Nanobody design against a UBP-type zinc finger protein

The target was a UBP-type zinc finger domain-containing protein from the Terrabacteria group.

Target sequence, possibly one domain of the protein: MPELLEVSEEQARAAYEKGCEECIKIGGQWVHLRMCLVCGKIGCCDSSPMTHATKHFQETSHAFERSLEPGETWKWNYETEEFLE

Starting nanobody, numbered sequentially along the chain: QVQLQESGGGLVQPGSSLRLSCAASGFTDDNYDDHWVRQAPGKGPEWVSIIVVYRGIINYATSVKGRFSISRDNPSKTLYLQMNSLRPEDSAVYYCARARSHYPGLSNLEFYDYRGQGTQVTVSS

Computed backbone of the complex, before any changes:
């Protein structure tokens, strides 16, 4: 099991304000934001036009992410396709 | 009590068009993302499309891009899916769904806040 980042509520709010890193580079838009729990990369969800969070998993094999949306604390494992406990 | 109701399905030949409608009632605000999800017999659900009115964002599954068009009439709160160039593999029950949050696995119907009962589309020669 890789060591996962521990993200405080304050850190999550700050990350939310930054936005999807790859979308910003191309002037794109996102629907909902995710943070990779292995490296901290902020990406966009699968409903977003560019699906950067899933692309990040595909490119890096970093299988763990959390939601950055206000009020959401769930974490996801792309390999097992299950929420973390 | 909130409710979503799909209509507009039917039996059509390949290459035909259909327009699905989804009527929404009982909602106290409009701060939701609107989705179409479909489920063919013996298969799991498949996400089809999203419209996010308050952000002006529309997206589609690759299997339907260029053939399907999602839209919403904001005054009537009616969601539409225009389906052109229909193929036998498009045959499914089509659900409209609303969500404030999107869990990964867009194809898990339990992850939507609301969904309708579905409307059947059958494409057969």
């Amino acid at each position: 099991m890789p060591e996962l980042l521990e993200v405080s509520e304050e850190q999550a709010r700050a990350a939310y304000e930054k936005g999807c890193e790859e979308c910003i580079k191309i002037g794109g838009q996102w629907v909902h934001l995710r943070m990779c729990l292995v490296c901290g990369k902020i990406g966009c969800c699968d409903s977003s036009p560019m699906t950067h969070a899933t692309k990040h998993f595909q490119e890096t094999s970093h299988a763990f992410e959390r939601s950055l949306e206000p009020g959401e604390t769930w974490k996801w494992n792309y390999e097992t396709e299950e929420f973390l406990e | 009590q909130v409710q979503l109701q799909e209509s507009g399905g039917g039996l059509v030949q390949p290459g035909s068009s259909l327009r699905l409608s989804c009527a929404a009632s009982g909602f106290t605000d409009d701060n939701y993302d609107d989705h179409w999800v479909r489920q063919a017999p013996g298969k799991g659900p498949e996400w089809v499309s999203i419209i996010v009115v308050y952000r002006g964002i529309i997206n589609y599954a690759t299997s339907v891009k260029g053939r399907f068009s999602i839209s919403r009439d904001n005054p009537s709160k009616t969601l539409y899916l225009q389906m052109n160039s229909l193929r036998p593999e498009d045959s499914a029950v089509y659900y409209c769904a609303r969500a404030r949050s999107h869990y990964p696995g867009l194809s898990n119907l339990e992850f939507y806040d609301y969904r309708g009962q579905g409307t059947q589309v059958t494409v057969s020669s």

Every structure and effect on binding described here came from computer modelling and an interface score, not from experiment.

1. The first mutant carried R55G in the binder's CDR2, where arginine had formed a hydrogen bond to the backbone of target V31. It was a poorer predicted binder than the starting design, which remained the baseline. The mutant could not be placed reliably on the target. Losing the long polar side chain, or loosening the loop with glycine, may have been responsible.

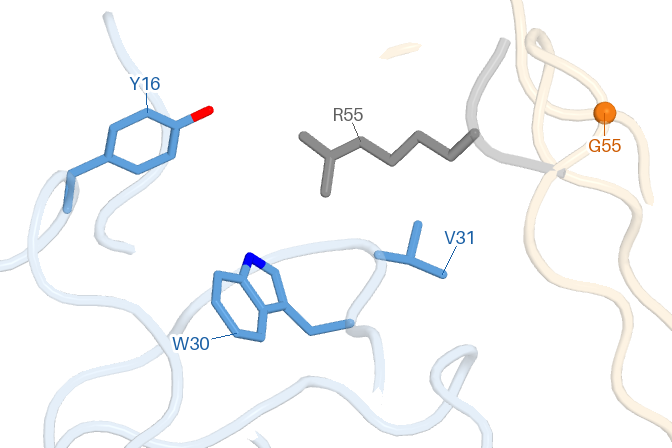
R55G overlaid on the earlier design's pose, with the old side chain gray, the new residue orange, and target Y16, W30 and V31 blue. Only one of the repeated predictions is pictured each time, with dashes for its possible hydrogen bonds; the text counts only contacts that most of the models share.

2. I50Y put a large aromatic residue in place of a CDR2 isoleucine that rested against target S47. Predicted affinity fell, and isoleucine stayed. No dependable binding arrangement emerged, so crowding by the tyrosine ring was only a possible explanation.

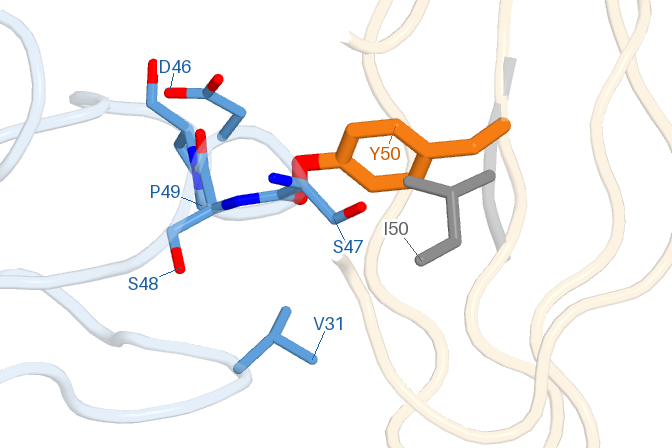
I50Y beside target V31, D46, S47, S48 and P49.

3. In CDR2, N59 hydrogen-bonded to the backbone of target S48 and lay against P49. The change N59T was predicted to make binding far tighter, and this mutant became the baseline. Threonine kept the P49 contact but bonded to the backbone of target S47 instead, while binder H102 gained a backbone hydrogen bond with target E72. The shorter side chain probably suited this target loop better and may have let CDR3 settle too.

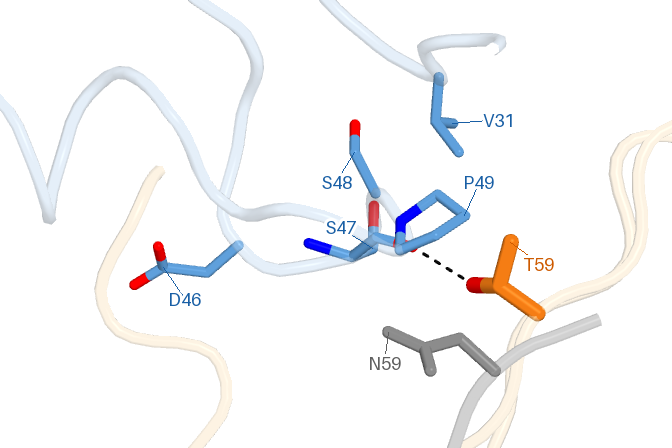
N59T with the target loop from D46 to P49.

4. Y103L replaced a CDR3 tyrosine whose ring lay against target W74 and F83. The mutant was far inferior by the score and was set aside. Leucine only grazed target R34 and F83, suggesting that it could not cover the aromatic surface as the broad tyrosine ring had.

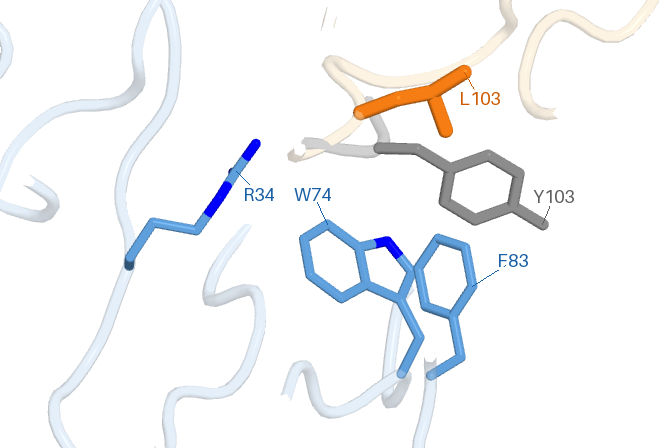
Y103L near target R34, W74 and F83.

5. The neighbouring CDR3 proline, nestled against target W74, W76 and F83, was changed in P104V. This was expected to hurt binding badly, so proline was retained. The modelled complex was uncertain. Proline both restrains a loop and sits well against aromatic rings, and valine may have lost either advantage.

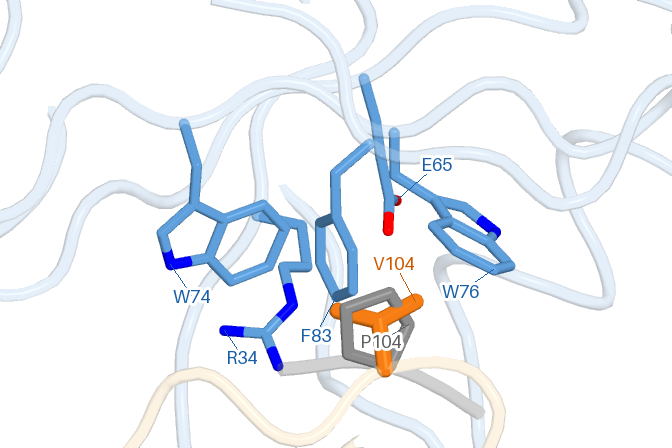
P104V among target R34, E65, W74, W76 and F83.

6. I57F enlarged a CDR2 side chain that touched target V31. Predicted affinity fell sharply, and the baseline stood. With no trustworthy placement of the mutant, the cause remained unclear, though a rigid phenyl ring may have been too bulky there.

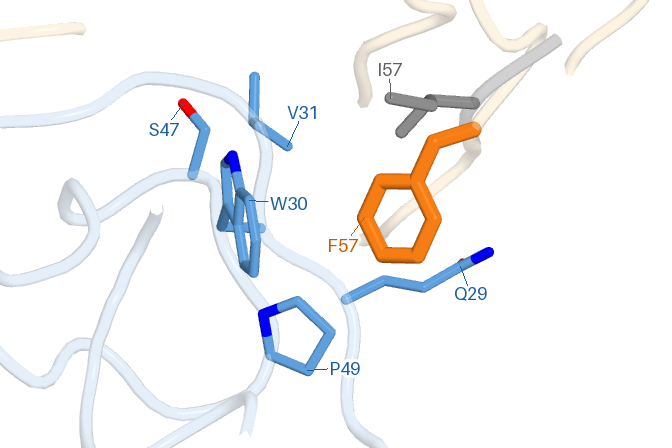
I57F with target Q29, W30, V31, S47 and P49.

7. H102S shrank a CDR3 histidine that contacted target H32, E69 and E72, with backbone hydrogen bonds to R34 and E72 and a side-chain bond to E72. The mutant was a better predicted binder and became the baseline, now carrying N59T and H102S. Serine kept the H32 contact and those hydrogen bonds, and added a side-chain bond to target R34. A small hydroxyl group apparently fitted among these charged residues more comfortably than a ring.

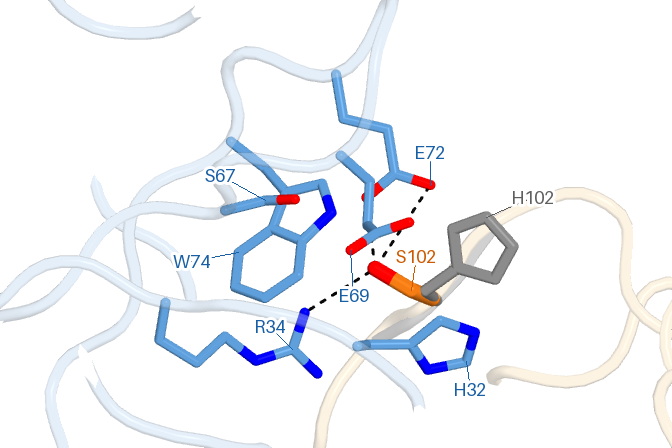
H102S surrounded by target H32, R34, S67, E69, E72 and W74.

8. R55K and L106S were made together. In CDR2, R55 had bonded to the backbone of target V31, and in CDR3, L106 had leaned on target D46 and S47. The pair was predicted to bind much more weakly and was dropped. Lysine preserved the V31 bond and added a salt bridge to target E69, whereas serine made only faint contact with target D46. The loss of leucine's packing seemed the likelier cause, although this mutant alone could not separate the changes.

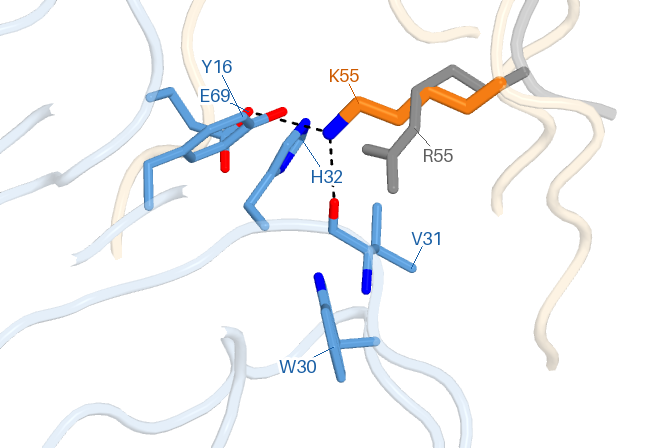
R55K near target Y16, W30, V31, H32 and E69.

9. R55F exchanged the same CDR2 arginine, the partner of target V31, for an aromatic residue. By the score it was far inferior, and it was not kept. Its position on the target was unresolved. Phenylalanine's side chain has neither a charge nor a hydrogen-bond donor, so this result, like that for glycine, hinted at a need for a long polar residue.

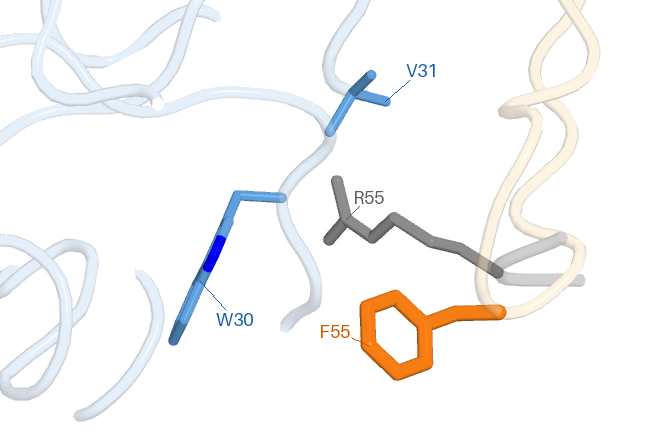
R55F next to target W30 and V31.

10. R55K was then tested alone, again replacing the arginine that bonded to the backbone of target V31. Predicted affinity was essentially unchanged, and the baseline kept arginine. Lysine held the V31 bond and formed the salt bridge with target E69 for no net benefit, perhaps because pairing charges costs them contact with water. This pointed to L106S as the damaging change in mutant 8.

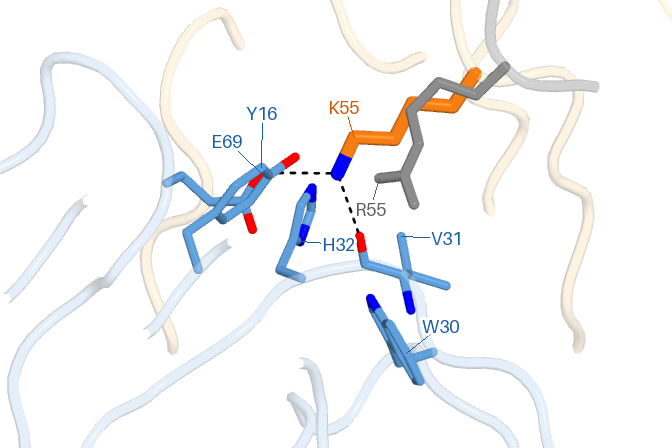
R55K with target V31, E69 and nearby Y16, W30 and H32.

11. S102R introduced a long, positive side chain where the CDR3 serine touched target H32 and hydrogen-bonded to R34 and E72. The result was a much poorer predicted binder, and serine stayed. Modelling gave no reliable complex. Despite the nearby glutamates, arginine may have been too large or been repelled by target R34.

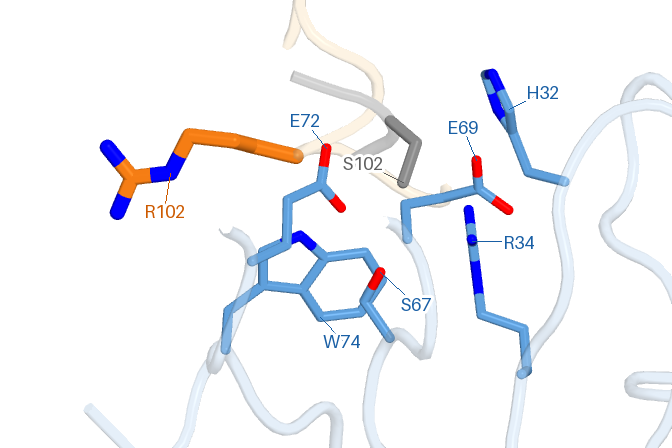
S102R among target H32, R34, E69, E72 and W74.

12. Y103P removed the CDR3 tyrosine ring from target W74 and F83 in favour of proline. The change was expected to hurt and was not adopted. Proline scarcely reached target R34, and binder S102 lost its side-chain bond to R34 and both bonds to target E72. New contacts from binder S101 to target H32 and E72, and a backbone bond from S102 to H32, apparently did not make up for these losses.

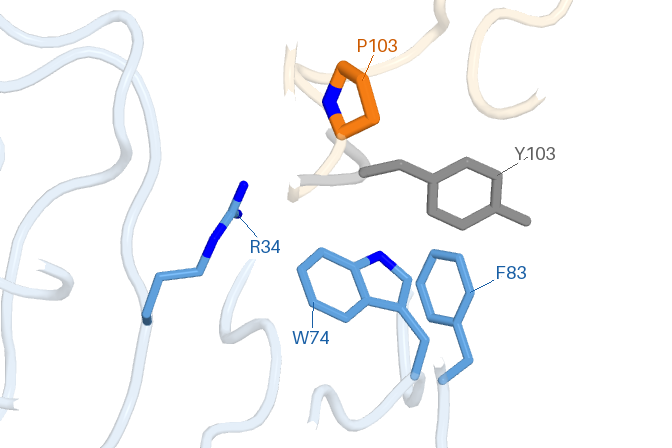
Y103P beside target R34, W74 and F83.

13. Y103L was next combined with G105M in CDR3. The tyrosine had lain against target W74 and F83, while the glycine had no steady target contact. Predicted affinity rose, and both changes joined the baseline. L103 made a backbone hydrogen bond to target R34, and M105 reached target W76 and E81. Binder S101 gained contact with target E72, binder S102 traded its backbone bond with target R34 for one with W74, and binder D33 lost a bond to target H32. Since Y103L alone had scored badly, methionine's flexible, nonpolar reach plausibly compensated. However, that earlier test preceded H102S, and G105M was never tried alone, so the gain belonged to the pair.

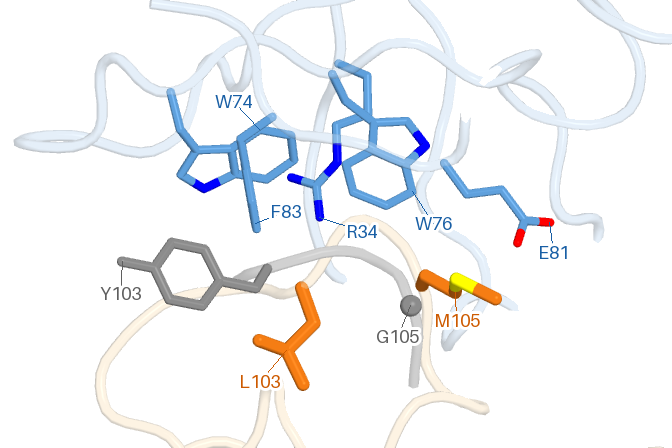
Y103L and G105M with target R34, W74, W76, E81 and F83.

14. P104M placed a flexible side chain where the CDR3 proline met target W74, W76 and F83. The mutant was predicted to bind far more weakly and was discarded. Methionine kept those partners and also reached target R34, E65 and Y78, and binder D33 regained its bond to target H32. However, binder S101 lost its contact with target E72, S102 its backbone bond to target W74, and F111 its contact with target W76. Proline's shaping of the loop probably mattered more than extra contacts.

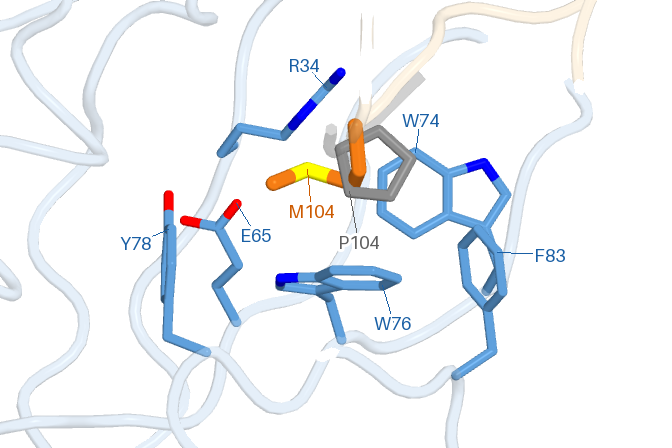
P104M among target R34, E65, W74, W76, Y78 and F83.

15. I50V trimmed the CDR2 isoleucine touching target S47, while P104L replaced the CDR3 proline against target W74, W76 and F83. Together they lowered predicted affinity steeply, and neither was carried forward. The binding geometry could not be established. The other proline replacements made P104L the likelier cause, but the effect of I50V alone was unknown.

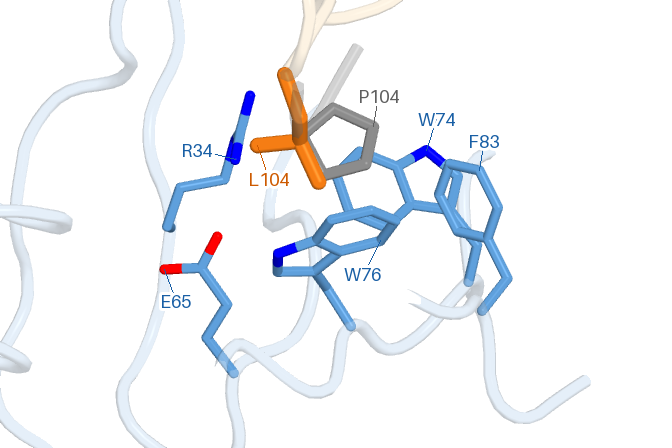
P104L near target R34, E65, W74, W76 and F83.

16. L103P altered the CDR3 leucine whose backbone bonded to target R34. This mutant was inferior by the score, so leucine remained. The R34 bond survived and binder D33 regained its bond to target H32, but binder S102 lost its backbone bond to target W74. As in mutant 12, proline here may have constrained the preceding serine unfavourably.

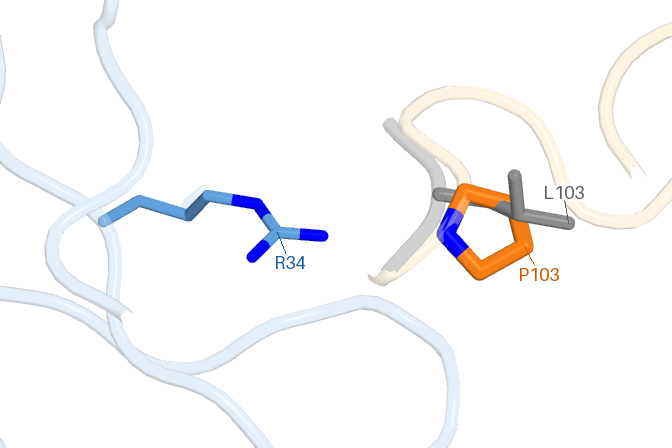
L103P alongside target R34.

17. S101L put a larger, nonpolar residue in place of a CDR3 serine that touched target E72. The mutant was predicted to bind about as tightly as the baseline, which was retained. Leucine contacted target W74 as well as E72, and the contacts did not explain why this brought no gain.

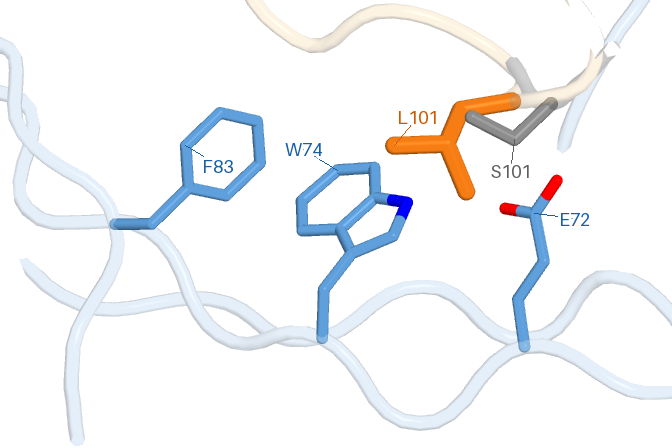
S101L with target E72, W74 and F83.

18. S101V and L103R were paired in CDR3, where serine had touched target E72 and leucine had made a backbone bond to target R34. The combination was expected to hurt greatly and was not kept. Both interactions persisted, so the contacts offered no clear cause. Repulsion between the new arginine and target R34 was possible, as was loop strain from the branched valine, but neither change was tested alone.

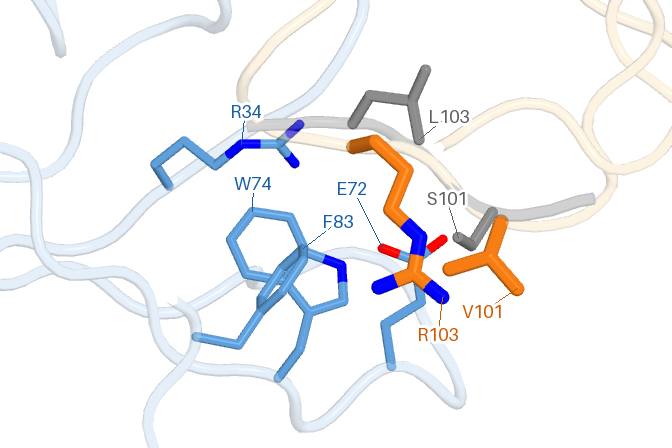
S101V and L103R near target R34, E72, W74 and F83.

The best design overall was mutant 13, which carried N59T, H102S, Y103L and G105M. It was a far better predicted binder than the starting nanobody, and its interface was modelled with confidence.

Final sequence: QVQLQESGGGLVQPGSSLRLSCAASGFTDDNYDDHWVRQAPGKGPEWVSIIVVYRGIITYATSVKGRFSISRDNPSKTLYLQMNSLRPEDSAVYYCARARSSLPMLSNLEFYDYRGQGTQVTVSS

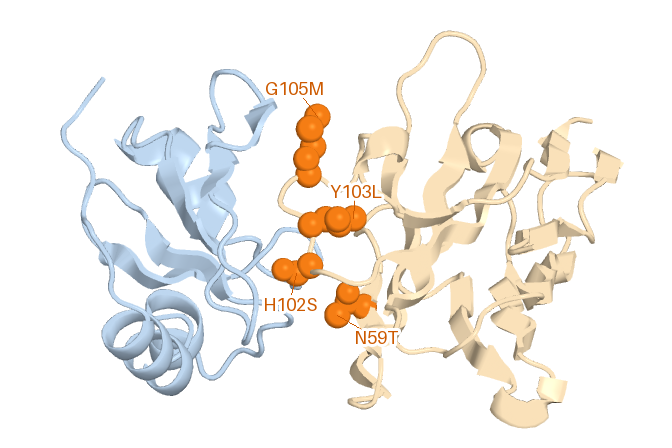
The whole final complex, with the target pale blue, the binder pale orange and the side chains that differ from the start shown as orange spheres.

The predictions favoured a binder whose CDR3 covered the target's aromatic patch of W74, W76 and F83, using proline at 104, methionine at 105 and phenylalanine at 111. Leucine at binder position 103 was favoured only alongside M105; with glycine at 105, tyrosine did better. Beside that patch, target R34 and E72 were best served by a small hydrogen-bonding serine at binder position 102, while position 101 accepted serine or leucine.

Along the target loop from D46 to P49, the predictions favoured threonine at binder position 59 for a backbone-directed hydrogen bond, with nonpolar contact from binder I50 and L106. Framework W47 also touched this loop but was never varied. Binder position 55 called for a long, positive hydrogen-bond donor, arginine or lysine, to reach the backbone of target V31.

The binder changes to avoid, by the score, were aromatic rings at 50, 55 or 57, glycine at 55, arginine at 102, proline at 103, the S101V and L103R pair, replacement of P104, and probably serine at 106. Extra contacts did not reliably raise predicted affinity, and preserving the shape of CDR3 appeared to matter more.